Q: The target is the protein component of ribonuclease P from Chloroflexota: MERKKRLNRTTDIQRVRQKGKSFPHPLLVLIVLSGEDQPECQIGVIATKSIGGAVERNRAKRLIRVSVDEVINTIRPDVKALIIARKPIVQADVSEVSAALHLMIHKAKICI

The starting nanobody is: QVQLQESGGGLVQAGGSLRLSCAASGNISSILAMGWYRQAPGKEREFVASIDSDGDTNYADSVKGRFTISRDNAKNTVYLQMNSLKPEDTAVYYCAVVVPGASYPYALIRYWGQGTQVTVSS

Structure prediction before any mutation:
């Protein structure tokens, strides 16, 4: 995932959590905030200790980032989004994570 | 498959107006979103405006208040009214349309037009 498209500032993450619209799935939650003044969309990936240890968290982030890269060029630039891993993701393969993420992105109506 | 035909580009003086049109034709069951991108020489293609199936619009900050996107669902056509044009708006403008893919909602298909040149002289 390209550096310019990473949502990593704490204040931006907090604002998306507080004001964004949630799209839940058993494997992950997508939170979307539209109307942002920015040249590129910004996507953050979060895996908390609630899903497992460092190995499990790093794998979850990797699967989510690979899945995001498949569609990121269709996401509108005015979008800030967070993707939060949920515990069942530790048992999922990349195709299951990709299907889950694509479904939530399309339900959020953020592609053009 | 879907074909897109842009029209309405041209040469205009700064402060002037143009209206772009993009008509979608072919095997279309529904259109989920329509919009415009632009690409100036030596730059990456950038988002301009979009309108979704609910009629919700989104604009790049550089065009807010000057450009207005609209659609005519009966004609499968999207329009971009460009007012108060600046030399910085000079670019090739591309229509984009998103339709359901075979495994919708898991897949979408995006189609691009061939582009129409907009040139704003000072």
């Amino acid at each position: 995932m390209e550096r310019k498209k990473r949502l990593n500032r704490t204040t931006d993450i907090q604002r998306v959590r507080q004001k964004g619209k949630s799209f839940p799935h058993p494997l992950l939650v997508l939170i979307v905030l539209s109307g942002e003044d920015q040249p590129e969309c910004q996507i953050g990936v979060i895996a908390t200790k609630s899903i497992g240890g460092a190995v499990e968290r790093n794998r979850a982030k990797r699967l989510i980032r690979v899945s995001v890269d498949e569609v990121i060029n269709t996401i509108r630039p005015d979008v800030k989004a967070l993707i939060i891993a949920r515990k069942p993701i530790v048992q999922a393969d990349v195709s299951e994570v990709s299907a889950a993420l694509h479904l939530m992105i399309h339900k959020a109506k953020i592609c053009i | 498959q879907v074909q897109l035909q842009e029209s309405g580009g041209g040469l205009v003086q700064a402060g002037g107006s143009l209206r772009l049109s993009c008509a979608a034709s072919g095997n279309i069951s529904s259109i989920l979103a329509m919009g415009w991108y632009r690409q100036a020489p030596g730059k990456e293609r950038e988002f301009v405006a979009s309108i979704d199936s609910d009629g919700d619009t989104n604009y790049a900050d550089s065009v807010k208040g000057r450009f207005t996107i609209s659609r005519d669902n009966a004609k499968n056509t999207v329009y971009l009214q460009m007012n108060s044009l600046k030399p910085e708006d000079t670019a090739v403008y591309y229509c984009a349309v998103v339709v359901p893919g075979a495994s919708y909602p898991y897949a979408l298909i995006r189609y691009w037009g061939q582009g129409t040149q907009v040139t704003v002289s000072s």

How does it sit?

A: Structures and binding effects here are all computed, not measured. Numbering is sequential along each chain, not an antibody scheme. The nanobody's Tyr37, Phe47, Ser50, Val98 and Arg110 surround the target's last residue, Ile112. CDR3 lies against the target helix bearing Ala99, Leu103 and His106, while Asp54 in CDR2 pairs with target Lys109.

Q: What do glycine 101 to serine and isoleucine 109 to arginine do?

A: Neither original CDR3 residue steadily touches the target. Predicted binding is improved, and this becomes the parent sequence. Ser101 makes no steady contact and Arg109 only grazes target Thr74, so the effect may be indirect: binder Val98 gains packing on Thr74 and Cys111, and Ala107 on Glu70.

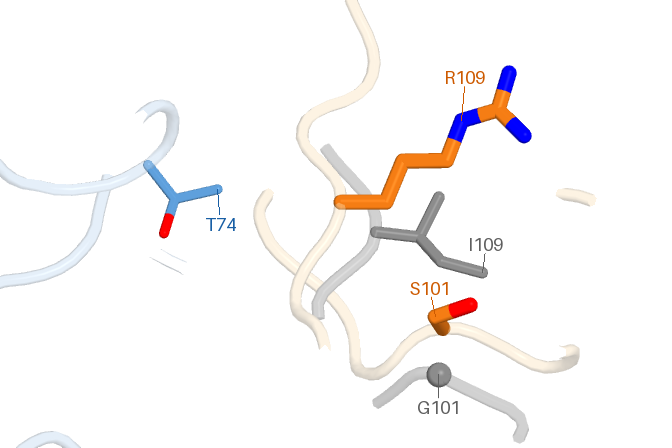
Isoleucine 109 to arginine and glycine 101 to serine near Thr74, with old side chains gray, new ones orange and target residues blue. Each close-up shows one of several predicted models, with close polar atoms joined by dashes; only those that persist from model to model count as bonds in the text.

Q: And asparagine 58 to serine?

A: This CDR2 asparagine packs against and hydrogen-bonds to target Arg76. The variant outperforms its parent in silico and replaces it. Serine only brushes Arg76 and Lys109, but its smaller size may let the binder settle: Asp54 gains a hydrogen bond to target His106, and Arg110 one to the Thr74 backbone.

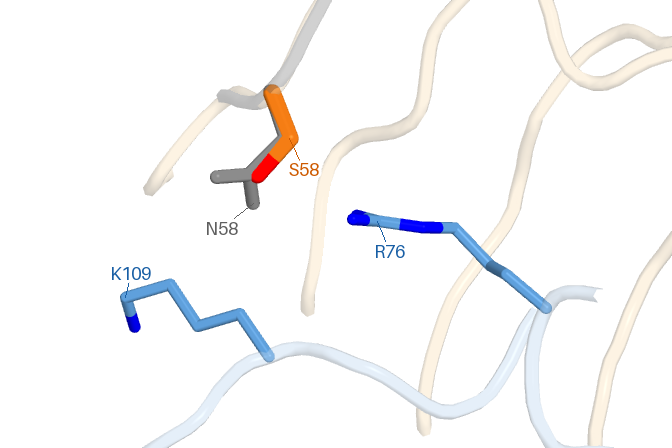
Asparagine 58 to serine, with target Arg76 and Lys109.

Q: Serine 50 to proline, with tyrosine 106 to phenylalanine?

A: The serine rests on target Ile112, the tyrosine on Ser98, Ala99 and His102. Computed binding goes down sharply. Both replacements keep those contacts, though the bond to target His106 disappears. Proline may strain its strand, or the tyrosine hydroxyl may matter.

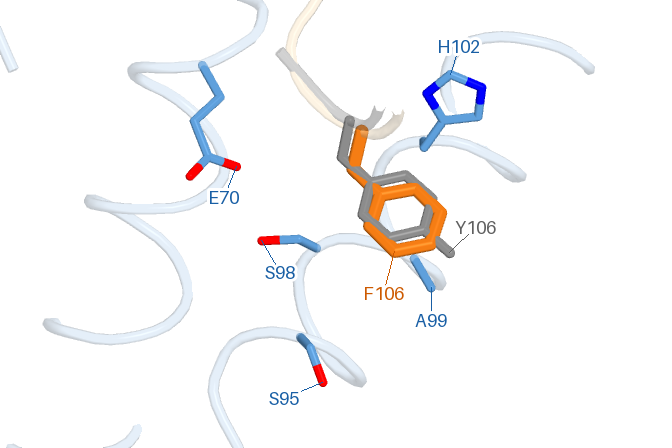
Tyrosine 106 to phenylalanine, with target Ser98, Ala99 and His102.

Q: Serine 50 to isoleucine, with aspartate 52 to tryptophan?

A: Ser50 touches target Ile112, and Asp52 can form a salt bridge with Lys109. The pair is computed to be highly unfavorable. No reliable pose emerges, perhaps because the bulkier side chains crowd the target's tail.

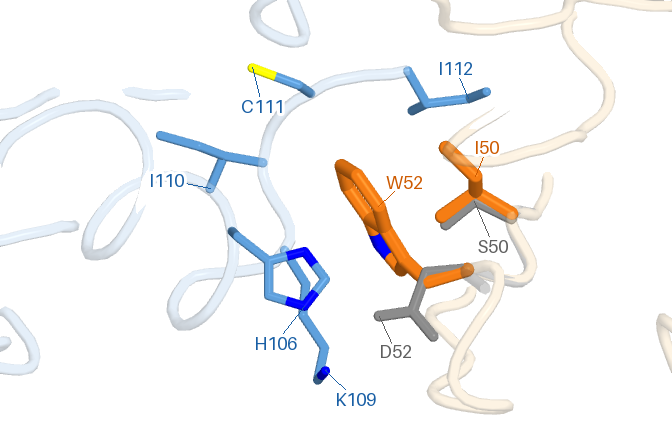
Serine 50 to isoleucine and aspartate 52 to tryptophan, overlaid on the parent's pose near target Lys109 and Ile112.

Q: Tyrosine 104 to arginine, with leucine 108 to methionine?

A: Tyr104 packs on target Glu70. Leu108 bonds to Glu70 backbone to backbone and nestles among Val71, Thr74, His102 and Cys111. The substitutions are predicted to improve binding, and both carry forward. Arginine adds a salt bridge to Glu70, while flexible methionine keeps leucine's contacts and may fit them more comfortably. Either could be responsible.

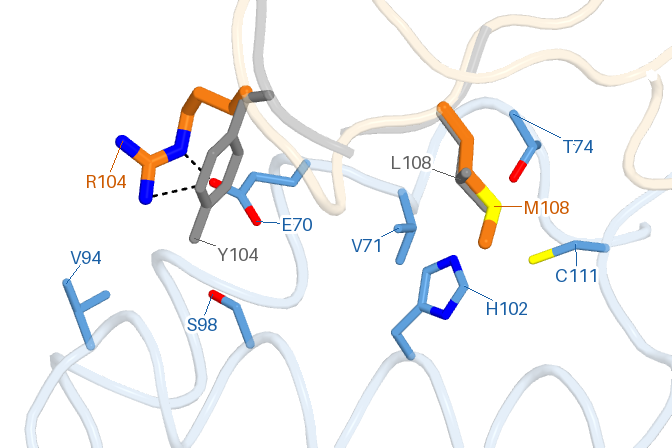
Tyrosine 104 to arginine and leucine 108 to methionine, with target Glu70, Val71, Thr74, His102 and Cys111.

Q: Methionine 108 to phenylalanine, with arginine 110 to valine?

A: Met108 occupies that same niche, and Arg110 hydrogen-bonds to the backbone of target Asn73, Thr74 and Ile112. Predicted binding is greatly reduced, with no trustworthy pose. Valine's side chain cannot make those bonds, and a rigid ring may not fit at 108.

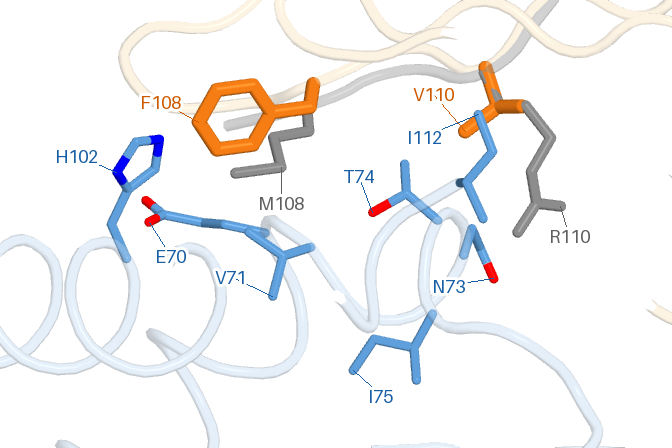
Methionine 108 to phenylalanine and arginine 110 to valine, overlaid on the parent's pose near target Val71, Thr74 and Ile112.

Q: What about alanine 107 to proline?

A: The alanine lies against target Glu70. This variant underperforms by a wide margin in silico. Proline meets His102 instead, and the binder shifts, losing its Asp54 bond to His106 and Asp56 packing on Lys109. The constrained backbone probably reshapes CDR3.

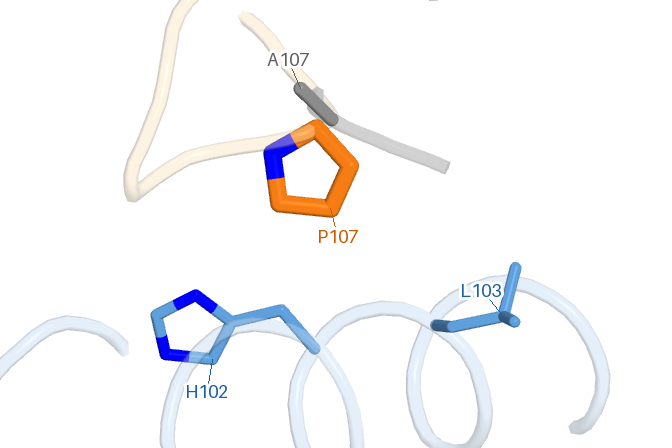
Alanine 107 to proline, with target His102 and Leu103.

Q: Alanine 33 to glycine, with arginine 104 to serine?

A: Ala33 in CDR1 packs on target Ile112, and Arg104 pairs with Glu70. Computed binding drops steeply. Glycine hardly reaches Ile112, and serine offers Glu70 only a hydrogen bond. This round alone cannot separate the two.

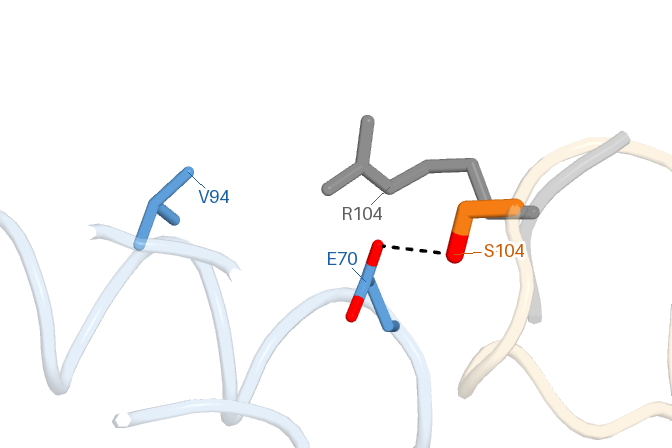
Arginine 104 to serine, with target Glu70 and Val94.

Q: Arginine 110 to lysine?

A: The arginine bonds to the target backbone at Asn73, Thr74 and Ile112. The substitution is predicted to impair binding severely. Lysine keeps the charge and packing but loses the Thr74 bond, suggesting that arginine's broad, forked tip matters more than charge alone.

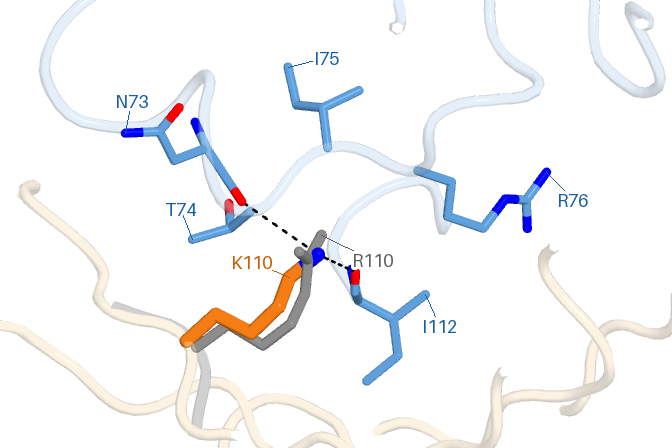
Arginine 110 to lysine, with target Asn73, Thr74 and Ile112.

Q: Alanine 96 to tyrosine, with tyrosine 106 to phenylalanine?

A: Ala96 skims target Ile112, while Tyr106 covers Ser98, Ala99 and His102. Predicted binding is much reduced, and the placement is uncertain. A ring at 96 may crowd Ile112, though the missing hydroxyl at 106 could also contribute.

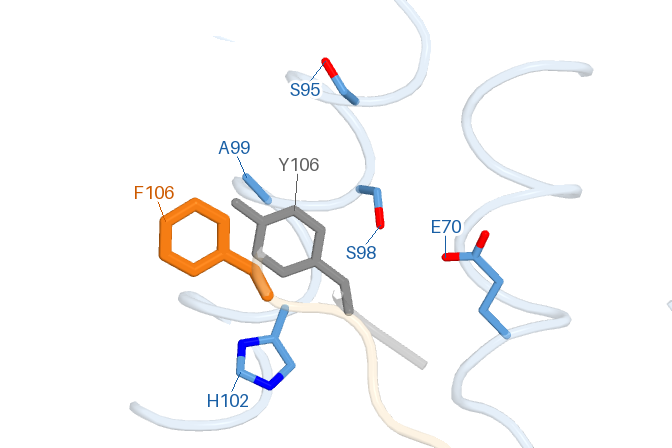
Tyrosine 106 to phenylalanine, with target Ser98, Ala99 and His102.

Q: Methionine 34 to tryptophan, with alanine 107 to tyrosine?

A: Met34 has slight contact with target Ile112, and Ala107 packs on Glu70. Together they are computed to be very unfavorable. Tyr107 bonds to the Glu70 backbone and reaches Val71, but CDR2 loses contacts with His106 and Lys109. Tryptophan still only grazes Ile112 and may disturb the nanobody's core.

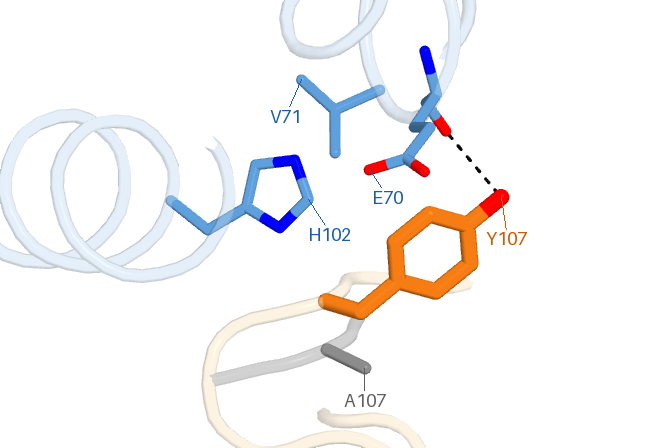
Alanine 107 to tyrosine, with target Glu70, Val71 and His102.

Q: Alanine 33 to methionine, with tyrosine 106 to isoleucine?

A: The alanine touches target Ile112, the tyrosine the helix around Ala99. The variant falls far short of its parent in silico, without a dependable pose. Methionine may be too long, and isoleucine may match the helix poorly.

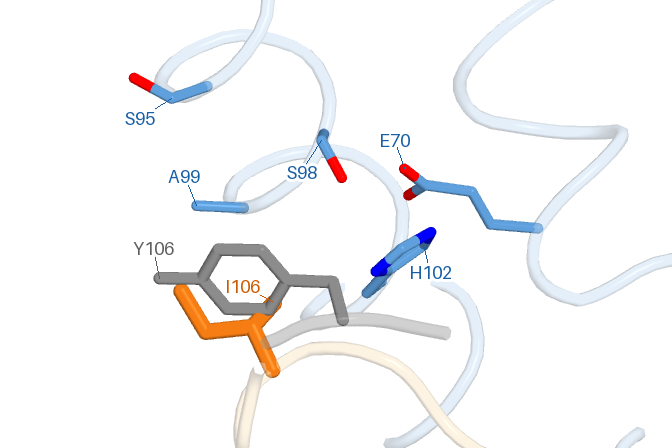
Tyrosine 106 to isoleucine, with target Ser98, Ala99 and His102.

Q: Tyrosine 106 to glutamine alone?

A: The ring sits on target Ser98, Ala99 and His102. Computed binding goes down. Glutamine packs on Glu70 instead, and binder Met108 loses His102, so the ring may also support its neighbor.

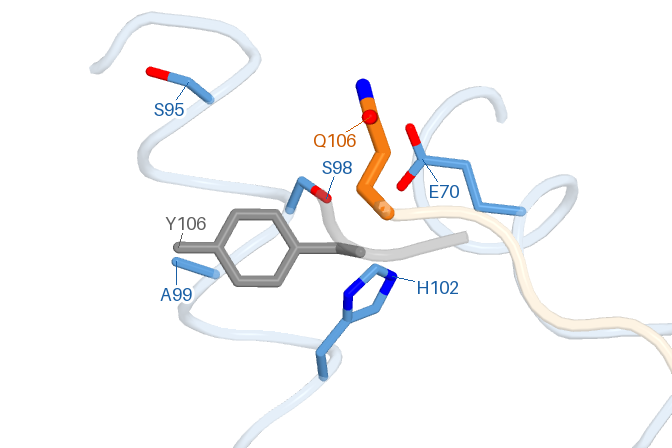
Tyrosine 106 to glutamine, with target Glu70 and His102.

Q: Serine 58 to glutamate, with tyrosine 106 to glutamate?

A: Ser58 brushes target Arg76 and Lys109, and Tyr106 lies along the helix. A large loss of binding is predicted. Glu58 packs on Lys109, but Glu106 approaches target Glu70, a likely repulsion, and Met108 loses Thr74 and His102.

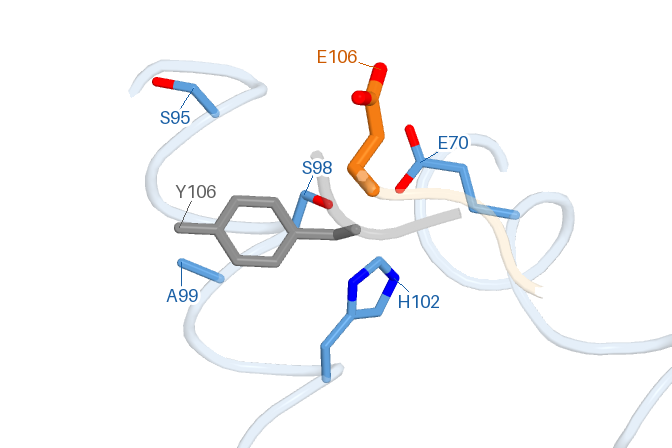
Tyrosine 106 to glutamate, with target Glu70 and His102.

Q: Aspartate 54 to methionine, with valine 98 to isoleucine?

A: Asp54 hydrogen-bonds to target His106, and Val98 packs on Thr74 and Ile112. These are predicted to impair binding greatly, leaving no convincing pose. Methionine gives up the polar partner for His106, and isoleucine may overfill a snug spot.

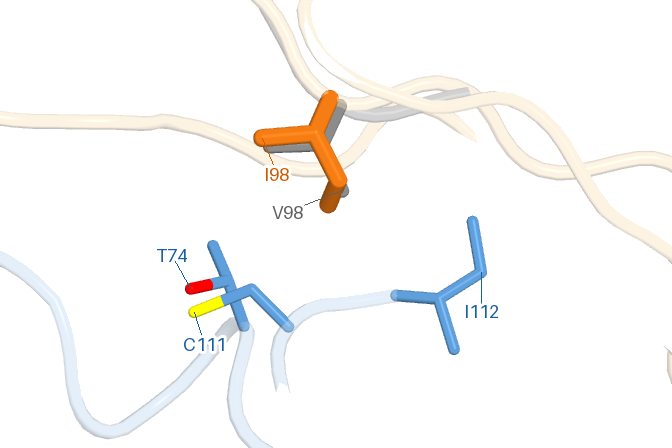
Valine 98 to isoleucine, with target Thr74, Cys111 and Ile112.

Q: Arginine 104 to serine by itself?

A: The arginine forms a salt bridge with target Glu70. Predicted binding is essentially unchanged, and the parent sequence stays. Serine's hydrogen bond to Glu70 seems sufficient, which points to glycine 33 as the main problem in the earlier pair.

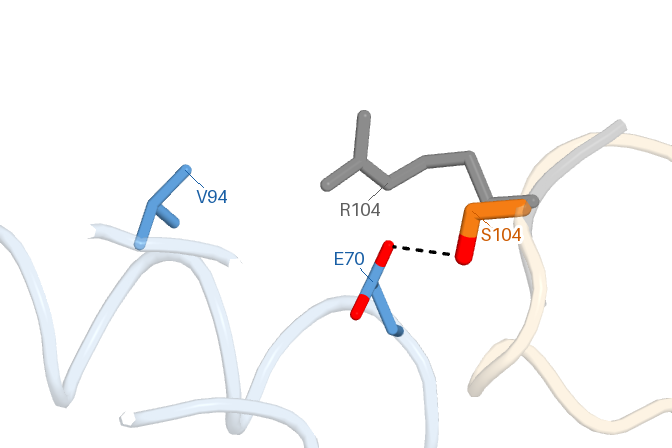
Arginine 104 to serine, with target Glu70 and Val94.

Q: Tyrosine 106 to glycine?

A: Tyrosine spans target Ser98, Ala99 and His102. Computed binding falls a long way. Only a backbone hydrogen bond to His102 takes its place, and Met108 loses that histidine. The helix is probably left uncovered and the loop looser.

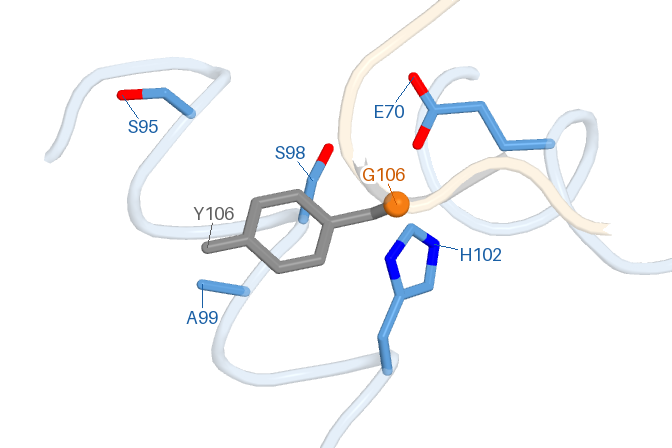
Tyrosine 106 to glycine, with target Ser98, Ala99 and His102.

Q: Aspartate 52 to asparagine, with valine 98 to serine?

A: In this model Asp52 only grazes target His106 and Lys109, while Val98 packs on Thr74 and Ile112. The variant underperforms heavily in silico. Asparagine stays as peripheral but lacks the charge, and serine trades packing for a bond to the Ile112 backbone. Either loss could explain it.

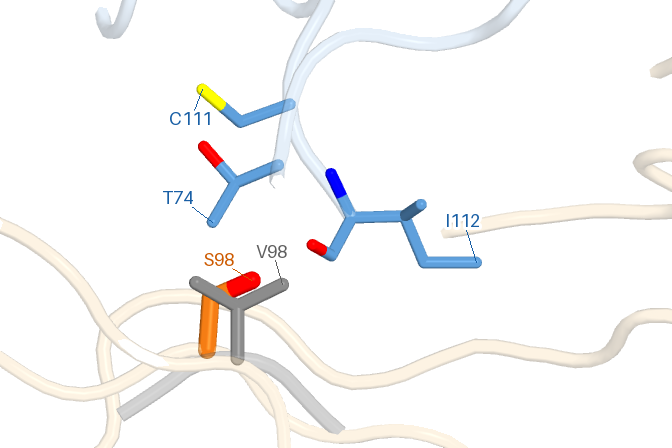
Valine 98 to serine, with target Thr74, Cys111 and Ile112.

Q: Tyrosine 106 to leucine?

A: Again the ring starts on target Ser98, Ala99 and His102. The substitution is computed to be unfavorable. Leucine packs on Glu70 and bonds through its backbone to His102, while Arg104 loses Glu70 and Met108 loses His102. Hydrophobicity alone apparently cannot replace the ring.

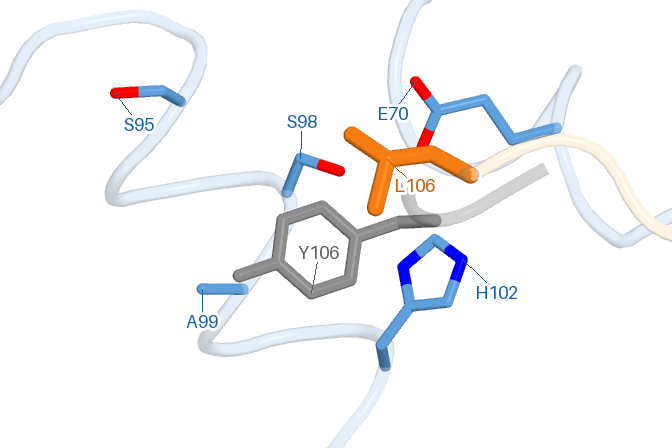
Tyrosine 106 to leucine, with target Glu70 and His102.

Q: Which design comes out best?

A: The one from round five, with Ser58, Ser101, Arg104, Met108 and Arg109. It far outperforms the start in silico, and its interface is confidently predicted: QVQLQESGGGLVQAGGSLRLSCAASGNISSILAMGWYRQAPGKEREFVASIDSDGDTSYADSVKGRFTISRDNAKNTVYLQMNSLKPEDTAVYYCAVVVPSASRPYAMRRYWGQGTQVTVSS

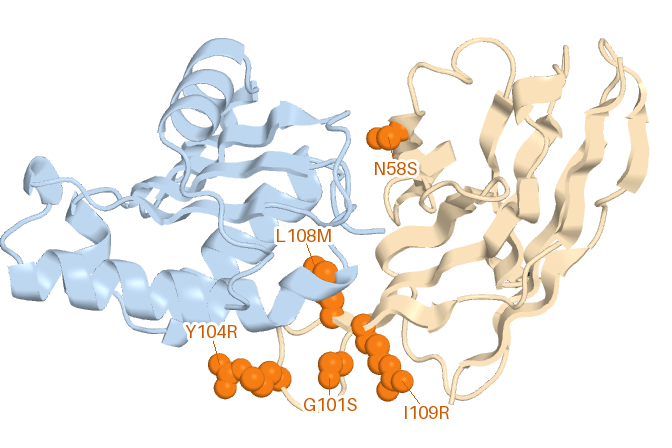
The final complex, with target pale blue, binder pale orange and changed side chains as orange spheres.

Q: What does this target want from a binder?

A: The predictions favor enclosing target Ile112 with compact Ala33, Ser50 and Val98 and aromatic Tyr37 and Phe47, while Arg110 bonds to the backbone of Asn73, Thr74 and Ile112. Along the target's helices they favor tyrosine at binder position 106, alanine at 107 and a flexible aliphatic chain at 108. Arginine or serine at 104 can engage Glu70. In CDR2, they favor serine at 58 and retain aspartates facing target His106 and Lys109.

They disfavor lysine at 110, proline at 107 and replacing Tyr106. On the weaker evidence of paired substitutions, they also argue against adding bulk or removing packing around Ile112, and against negative charge beside Glu70.